# Editing a minibinder against archaeal ribonuclease P protein component 1

Target sequence: MTADILRHELIGLEIEVVTSPNSSLVGIKGKIIDETRNTLRIQGRGKVLTIMKNAIVFRASIGGRIVEIDGSSIMGRPEDRIKK

Starting binder sequence: ESDYEVFERVADEILAELRRRPGLSQAEAAALMQRRFEEAARRYPSYARLFEDITVSYENGRVRLVWGGIPFKADDPITMAEAILAFAARVLQ

Modelled complex:
Amino acid sequence: MTADILRHELIGLEIEVVTSPNSSLVGIKGKIIDETRNTLRIQGRGKVLTIMKNAIVFRASIGGRIVEIDGSSIMGRPEDRIKK
Amino acid sequence: ESDYEVFERVADEILAELRRRPGLSQAEAAALMQRRFEEAARRYPSYARLFEDITVSYENGRVRLVWGGIPFKADDPITMAEAILAFAARVLQ
Repeated sequence: MTADILRHELIGLEIEVVTSPNSSLVGIKGKIIDETRNTLRIQGRGKVLTIMKNAIVFRASIGGRIVEIDGSSIMGRPEDRIKK
Repeated sequence: ESDYEVFERVADEILAELRRRPGLSQAEAAALMQRRFEEAARRYPSYARLFEDITVSYENGRVRLVWGGIPFKADDPITMAEAILAFAARVLQ
């Protein structure tokens, strides 16, 4: 039950990259469609990008509310984050 | 009773309290939220796993909440509580 709930906790979130040491990533918008240990796959308008979690700080819209997530703080597999 | 229903009740109580106390600073409101989640773990021992890993703090002018290993930041405590309840609806149902 716990693993099933948490495997998809970020998938489906609409995000915008707000900070990155790679300036070409700033302003990228899309939906998180997959999460691996250290990456997020973002579906934009006709493109899928694979971005290292620790390369971005991003905004997410959840229930119409904006929160910010530092991708460096979510490195590792979803199930490993919960055990902490 | 489902995990989501218990979480929703706790989150709605926090929201109601924050809304009736608009004079709280953001730091005071974050501390209140932290206390209410800690109390919820004791009040609902069969559901304590929902609440026991939640931390709420005020850092660098923002409210920070960690749940499920995800550190969320928001501009104010009501936004945080509403976002976390919406997040719970996604992950606990």

The target was archaeal ribonuclease P protein component 1, and the binder had 93 residues. Residues belong to the binder unless marked as the target's.

In the starting model, the binder's third strand ran alongside a target strand, pairing the backbone of K73 with target E68, while I70 and F72 lay against mostly hydrophobic side chains. The third helix covered target R65, I62 and E9, with R90 reaching the backbone of target I11. Salt bridges joined R62 to target E68 and E82 to target R65.

Every structure and effect reported here was computed, not measured. A script chose the edits, and each mutant was built from and compared with the incumbent, the best design so far.

## 1. R62Y/K73N/A86V/V91D

R62 and K73 both engaged target E68, while A86 rested on target I62 and V91 on target E9. Given these edits, the mutant was expected to fall far short of the incumbent in binding, and it was dropped.

N73 preserved the backbone pairing and D91 hydrogen-bonded to target H8, but Y62 lost the salt bridge. That loss, or a new acid near target E9, may have been responsible.

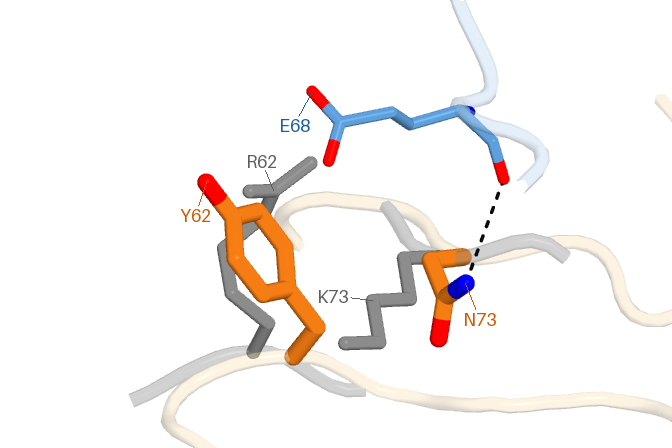
K73N and R62Y beside target E68, with old side chains gray, new ones orange and target residues blue. Only one of the repeated predictions is pictured each time, with dashes for its possible hydrogen bonds; the description keeps to bonds found in a majority of the models.

## 2. R49Y/T79D

R49, in a loop, grazed target M1, and T79 in the third helix lay against target R65. The binder with this pair was a much weaker predicted hit than the incumbent and was set aside.

The model could not place it reliably on the target, so no contacts were available to explain the result.

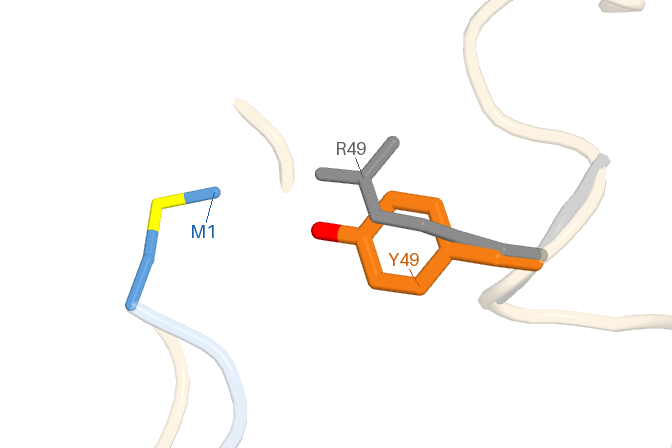
R49Y near target M1, with the mutant laid onto the earlier design's pose.

## 3. S57E/P71V/K73R/V91A

S57 had no lasting target contact. P71 touched target S73, K73 paired with target E68, and V91 met target E9. With these edits installed, the mutant was predicted to be a superior binder and became the incumbent.

V71 formed backbone hydrogen bonds with target D70 and S73. R73 kept the pairing and added a salt bridge to target D70, A91 met target I5, and E57 stayed unengaged. Proline lacks a backbone NH, so replacing it plausibly extended the strand pairing, although no edit was tested alone.

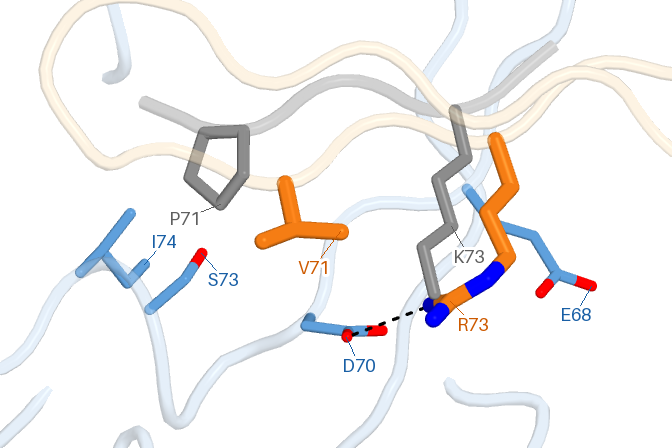
P71V and K73R with target E68, D70, S73 and I74.

## 4. D53E/A91P

Loop residue D53 had no regular partner on the target, and A91 sat against target I5. As a result of these edits, predicted affinity was lost, and the incumbent stood.

E53 reached target L6 and K83, but P91 only brushed target H8, and F87 left target E9. Proline may have distorted the end of the third helix.

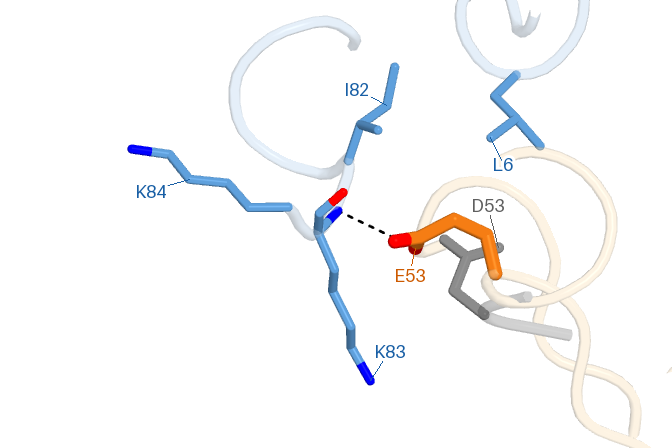
D53E with target L6, I82, K83 and K84, the old binder laid onto the new pose.

## 5. I70L/R90A

I70 contacted target L6 and I74. R90 hydrogen-bonded to the backbone of target E9 and I11 and leaned on target L13. Given this pair, binding was expected to fall well below the incumbent's.

L70 kept the same partners, whereas A90 no longer engaged the target. Removing the arginine was the likelier cause, since a methyl group cannot donate hydrogen bonds to backbone carbonyls.

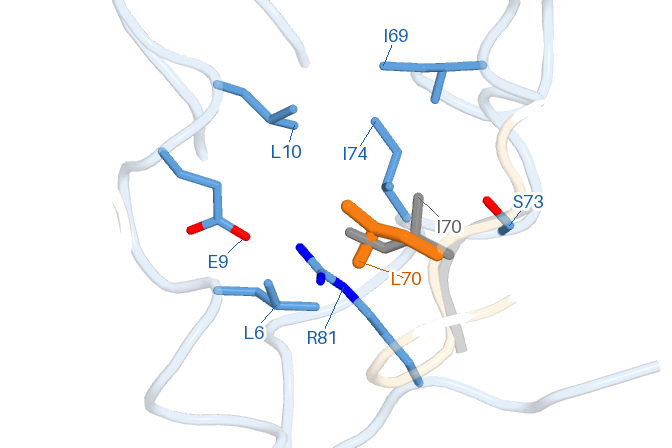
I70L among target L6, L10, I69 and I74.

## 6. V71I/A83M

V71 bonded to target D70 and S73, while A83 lay at the fringe of target I62, R65 and V67. This mutant was modelled as a far weaker hit than the incumbent.

I71 retained the strand contacts. M83 pressed against target I66 and V67, while A86 lost target I62 and F87 lost target E9. The longer side chain may have pushed the helix out of position.

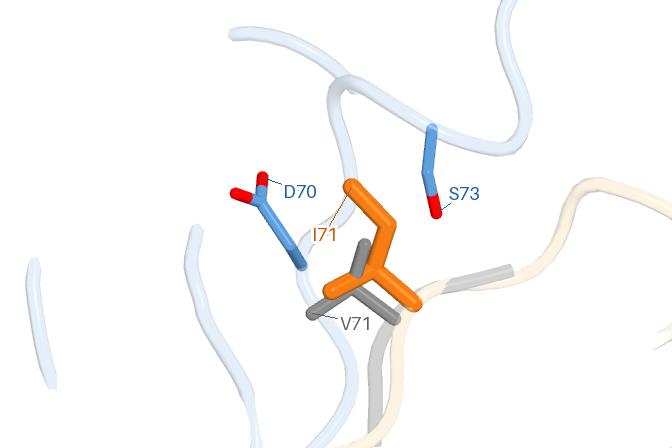
V71I beside target D70 and S73.

## 7. F72H/A91L

F72 rested on target I69, and A91 on target I5. With both edits installed, the binder was predicted to be markedly inferior.

H72 still met target I69, and L91 added target L6, so the contacts did not explain the drop. A polar imidazole may have suited this hydrophobic spot poorly.

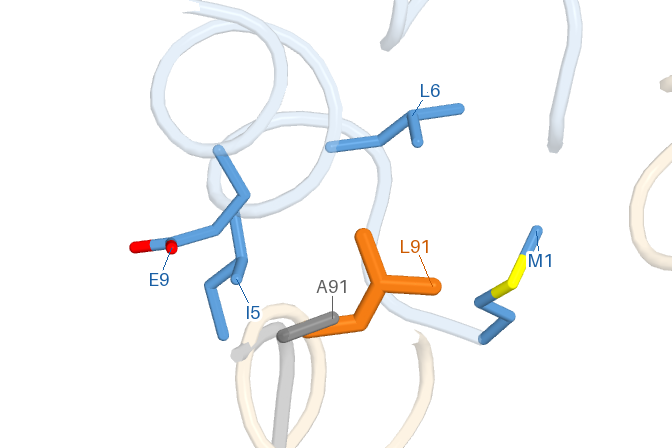
A91L with target M1, I5, L6 and E9.

## 8. R62V/E82L

R62 formed a salt bridge with target E68, as did E82 with target R65. These edits cost predicted affinity and were not kept.

V62 fell out of contact, and L82 touched target R65 without pairing its charge. Hydrophobic side chains apparently could not replace the ion pairs.

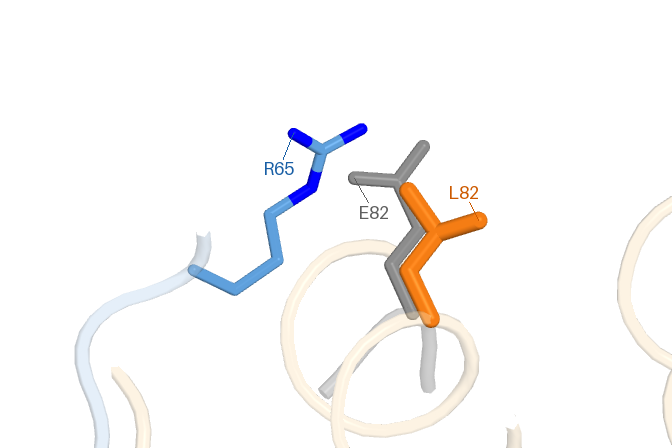
E82L beside target R65.

## 9. T79F/F87Y/A91S/L92R

Along the third helix, T79 skimmed target R65 and I66, F87 covered target E9 and I62, and A91 and L92 met target I5. Given these edits, the mutant was expected to bind far less well than the incumbent.

F79 lay on target R65 and S91 added a backbone hydrogen bond to target H8, but Y87 lost target E9 and R92 disengaged. Making the helix end more polar possibly weakened its packing.

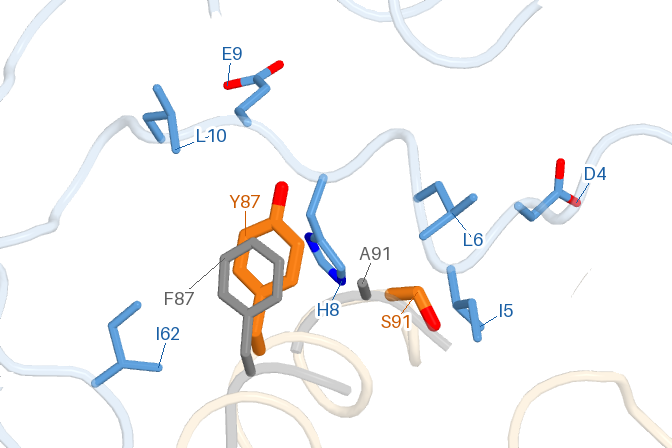
F87Y and A91S with target I5, H8, E9 and I62.

## 10. R62D/V71I

R62 paired its charge with target E68, and V71 lay along target D70 and S73. The binder with these edits was a weaker predicted hit than the incumbent.

I71 held the backbone bonds, but the salt bridges to target E68 and D70 both disappeared. An aspartate was probably a poor match for this acidic strand.

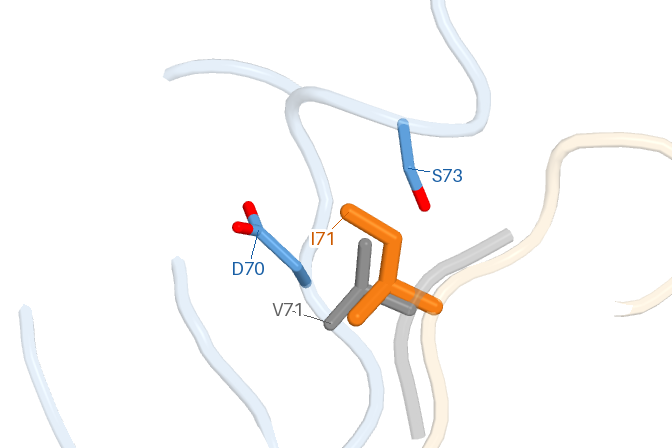
V71I with target D70 and S73.

## 11. L50Y/A74L

L50 made only glancing contact with target T2, as did A74 with target I66 and V67. With the pair installed, the model predicted a greatly inferior binder.

Y50 remained peripheral, and L74 settled against target V67. No lost contact accounted for the result, though extra bulk beside the paired strands may have strained the fit.

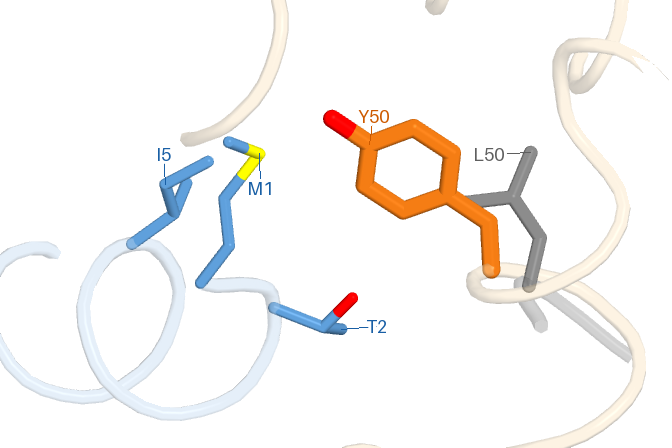
L50Y near target M1, T2 and I5.

## 12. I70L/R73E/R90Y/A91I

I70 touched target L6 and I74, R73 engaged target E68 and D70, R90 bonded to target E9 and I11, and A91 met target I5. As a result of these edits, much predicted affinity was lost.

No dependable binding arrangement emerged. On chemical grounds, E73 might have repelled target D70, and tyrosine was unlikely to reproduce the hydrogen bonds of R90.

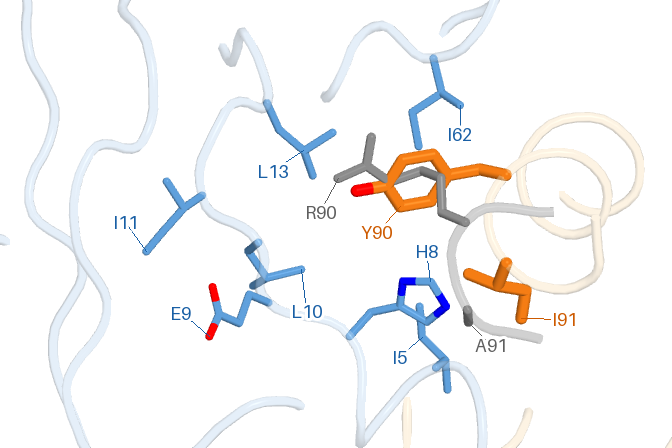
R90Y and A91I with target I5, E9, I11 and L13.

## 13. R49Y/W67F

R49 lightly touched target T2, and W67 in the second strand rested on target I5. Given these edits, the mutant was expected to surpass the incumbent in binding, and both were carried forward.

Y49 lay across target I82, K83 and K84, and F67 also met target I82. The rings seemed to offer a surface for the target's C-terminal tail, whose lysines have long aliphatic stems. R49Y had also been in mutant 2, so its value apparently depended on the surrounding sequence.

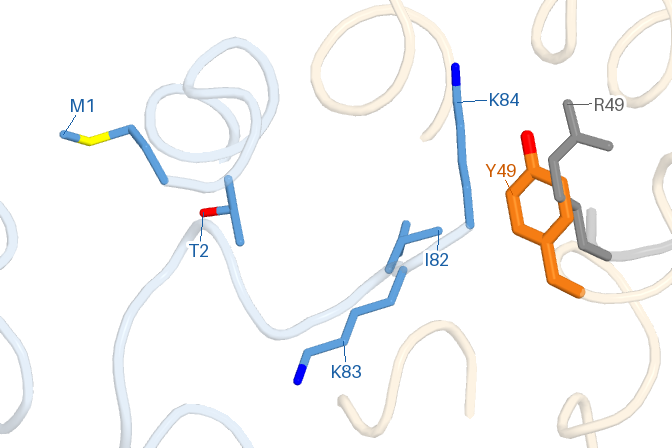
R49Y with target M1, T2, I82, K83 and K84.

## 14. R62L/G69E

R62 bridged to target E68, and loop residue G69 sat just within reach of target S73 and R81. This mutant was computed to be a much weaker hit than the new incumbent.

E69 gained a salt bridge to target R81, but L62 lost target E68 and Y49 slipped off target I82. The new ion pair apparently did not offset these losses, and replacing glycine may have strained the loop.

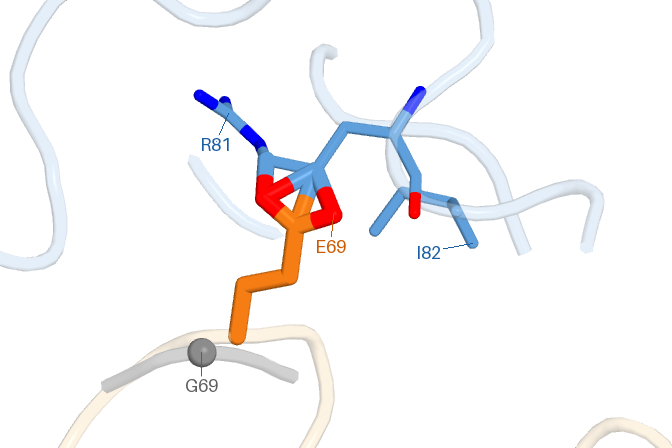
G69E beside target R81 and I82.

## 15. R62H/R73H/R90K/L92M

R62 and R73 formed salt bridges with target E68 and D70, respectively. R90 held the backbone of target E9 and I11, and L92 grazed target I82. With these edits installed, the binder was predicted to be far inferior.

Both bridges vanished, K90 bonded only to target I11, and M92 brushed target I5. Y49 and F67 also lost target I82. Mostly neutral histidines and a lysine probably could not match the charge and branched hydrogen bonding of the arginines.

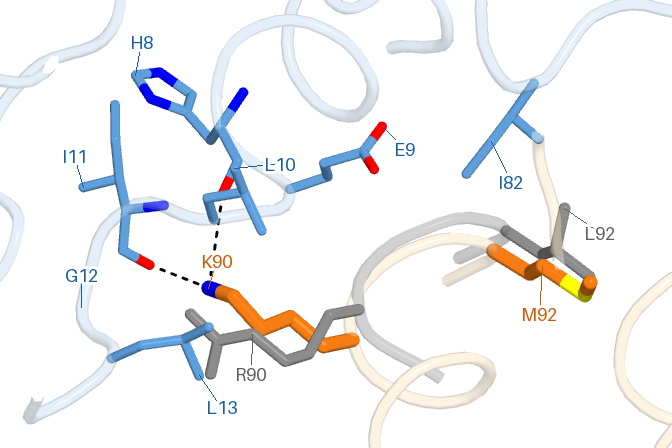
R90K and L92M with target E9, I11, L13 and I82.

## 16. L32E/T79D

L32 in the second helix had no persistent target contact, and T79 lay against target R65. Predicted affinity was neither clearly gained nor lost, so the incumbent stayed.

E32 remained unengaged. D79 formed a salt bridge with target R65, but R19 came near that same positive charge and R73 lost its bridge to target D70. These changes may have cancelled. T79D was tolerated here, so neither edit of mutant 2 was harmful in every setting.

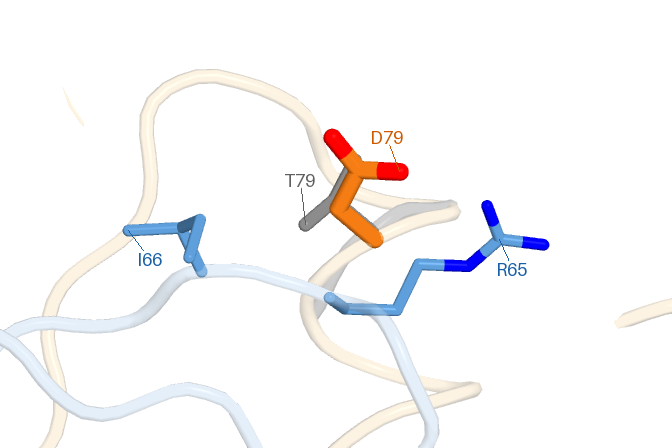
T79D beside target R65 and I66.

## 17. D3Q/L50Q

D3 in the first helix formed a salt bridge with target K84, and L50 skimmed target I82. Given these edits, the mutant was expected to trail the incumbent in binding by a wide margin.

Q3 only grazed target M1 and T2, Q50 disengaged, and Y49 lost target I82, K83 and K84. The acid, the leucine or both had probably helped hold the tail against Y49.

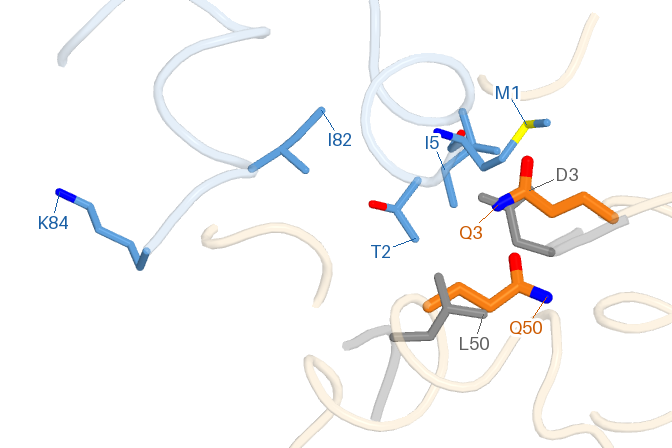
D3Q and L50Q with target M1, T2, I82 and K84.

## 18. G68D/I70S

G68 lay at the edge of target R81 and I82, while I70 nestled against target I74 and R81. The binder with this pair was a weaker predicted hit and was not kept.

D68 gained a salt bridge to target R77 and a hydrogen bond to the backbone of target I82, but approached the like charge of target E9. S70 made only faint contacts. Repulsion and lost hydrophobic packing likely outweighed the new bonds.

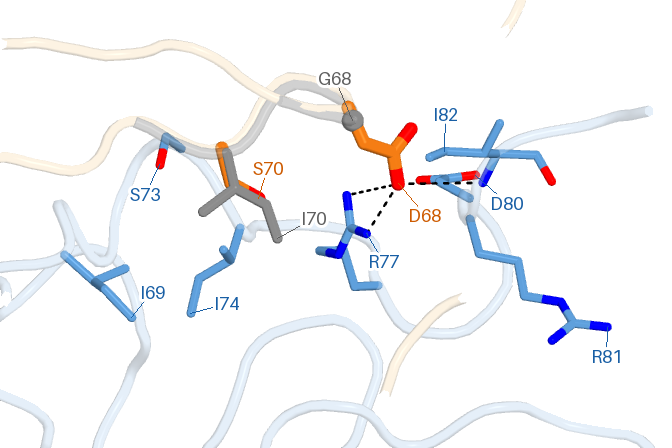
G68D and I70S with target I74, R77, R81 and I82.

## The final design

Mutant 13 was the best overall, carrying R49Y/S57E/W67F/P71V/K73R/V91A. It was predicted to bind better than the start, and its interface was modelled with confidence.

Final sequence: ESDYEVFERVADEILAELRRRPGLSQAEAAALMQRRFEEAARRYPSYAYLFEDITVEYENGRVRLVFGGIVFRADDPITMAEAILAFAARALQ

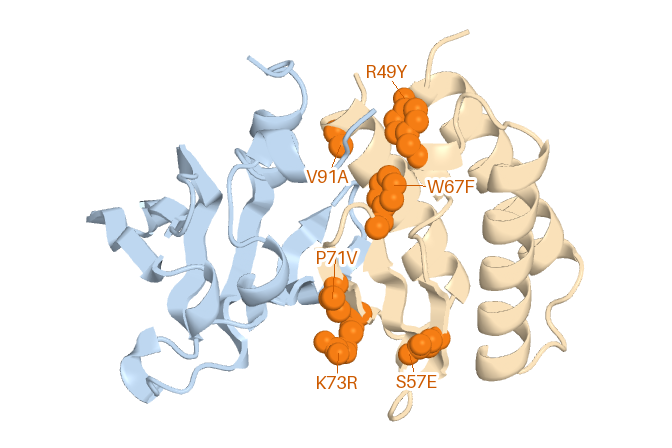
The final complex, with the target pale blue, the binder pale orange and side chains that differ from the start as orange spheres.

## What this target wants from a binder

Edits always came in groups, so the preferences at single positions are inferences. The predictions favored a binder strand paired with target E68 and D70, with valine rather than proline at 71 and hydrophobic I70 and F72 against target I74 and I69.

They also favored complementary charges: R62 for target E68, E82 for target R65 and R73 for target D70, although that last bridge was once lost without clear cost. On the third helix, A86 and F87 covered target I62, and R90 bonded to the backbone of target E9 and I11. Every mutant replacing R62 or R90 was predicted to bind worse. At the target's tail, the favored arrangement was aromatic Y49 and F67, supported by acidic D3 and nonpolar L50.

The predictions disfavored mutants with added bulk at 74 or 83, polar residues at 70 or 72, proline at 91, or acids in place of G68 or G69. New contacts often failed to compensate when established ones were disturbed.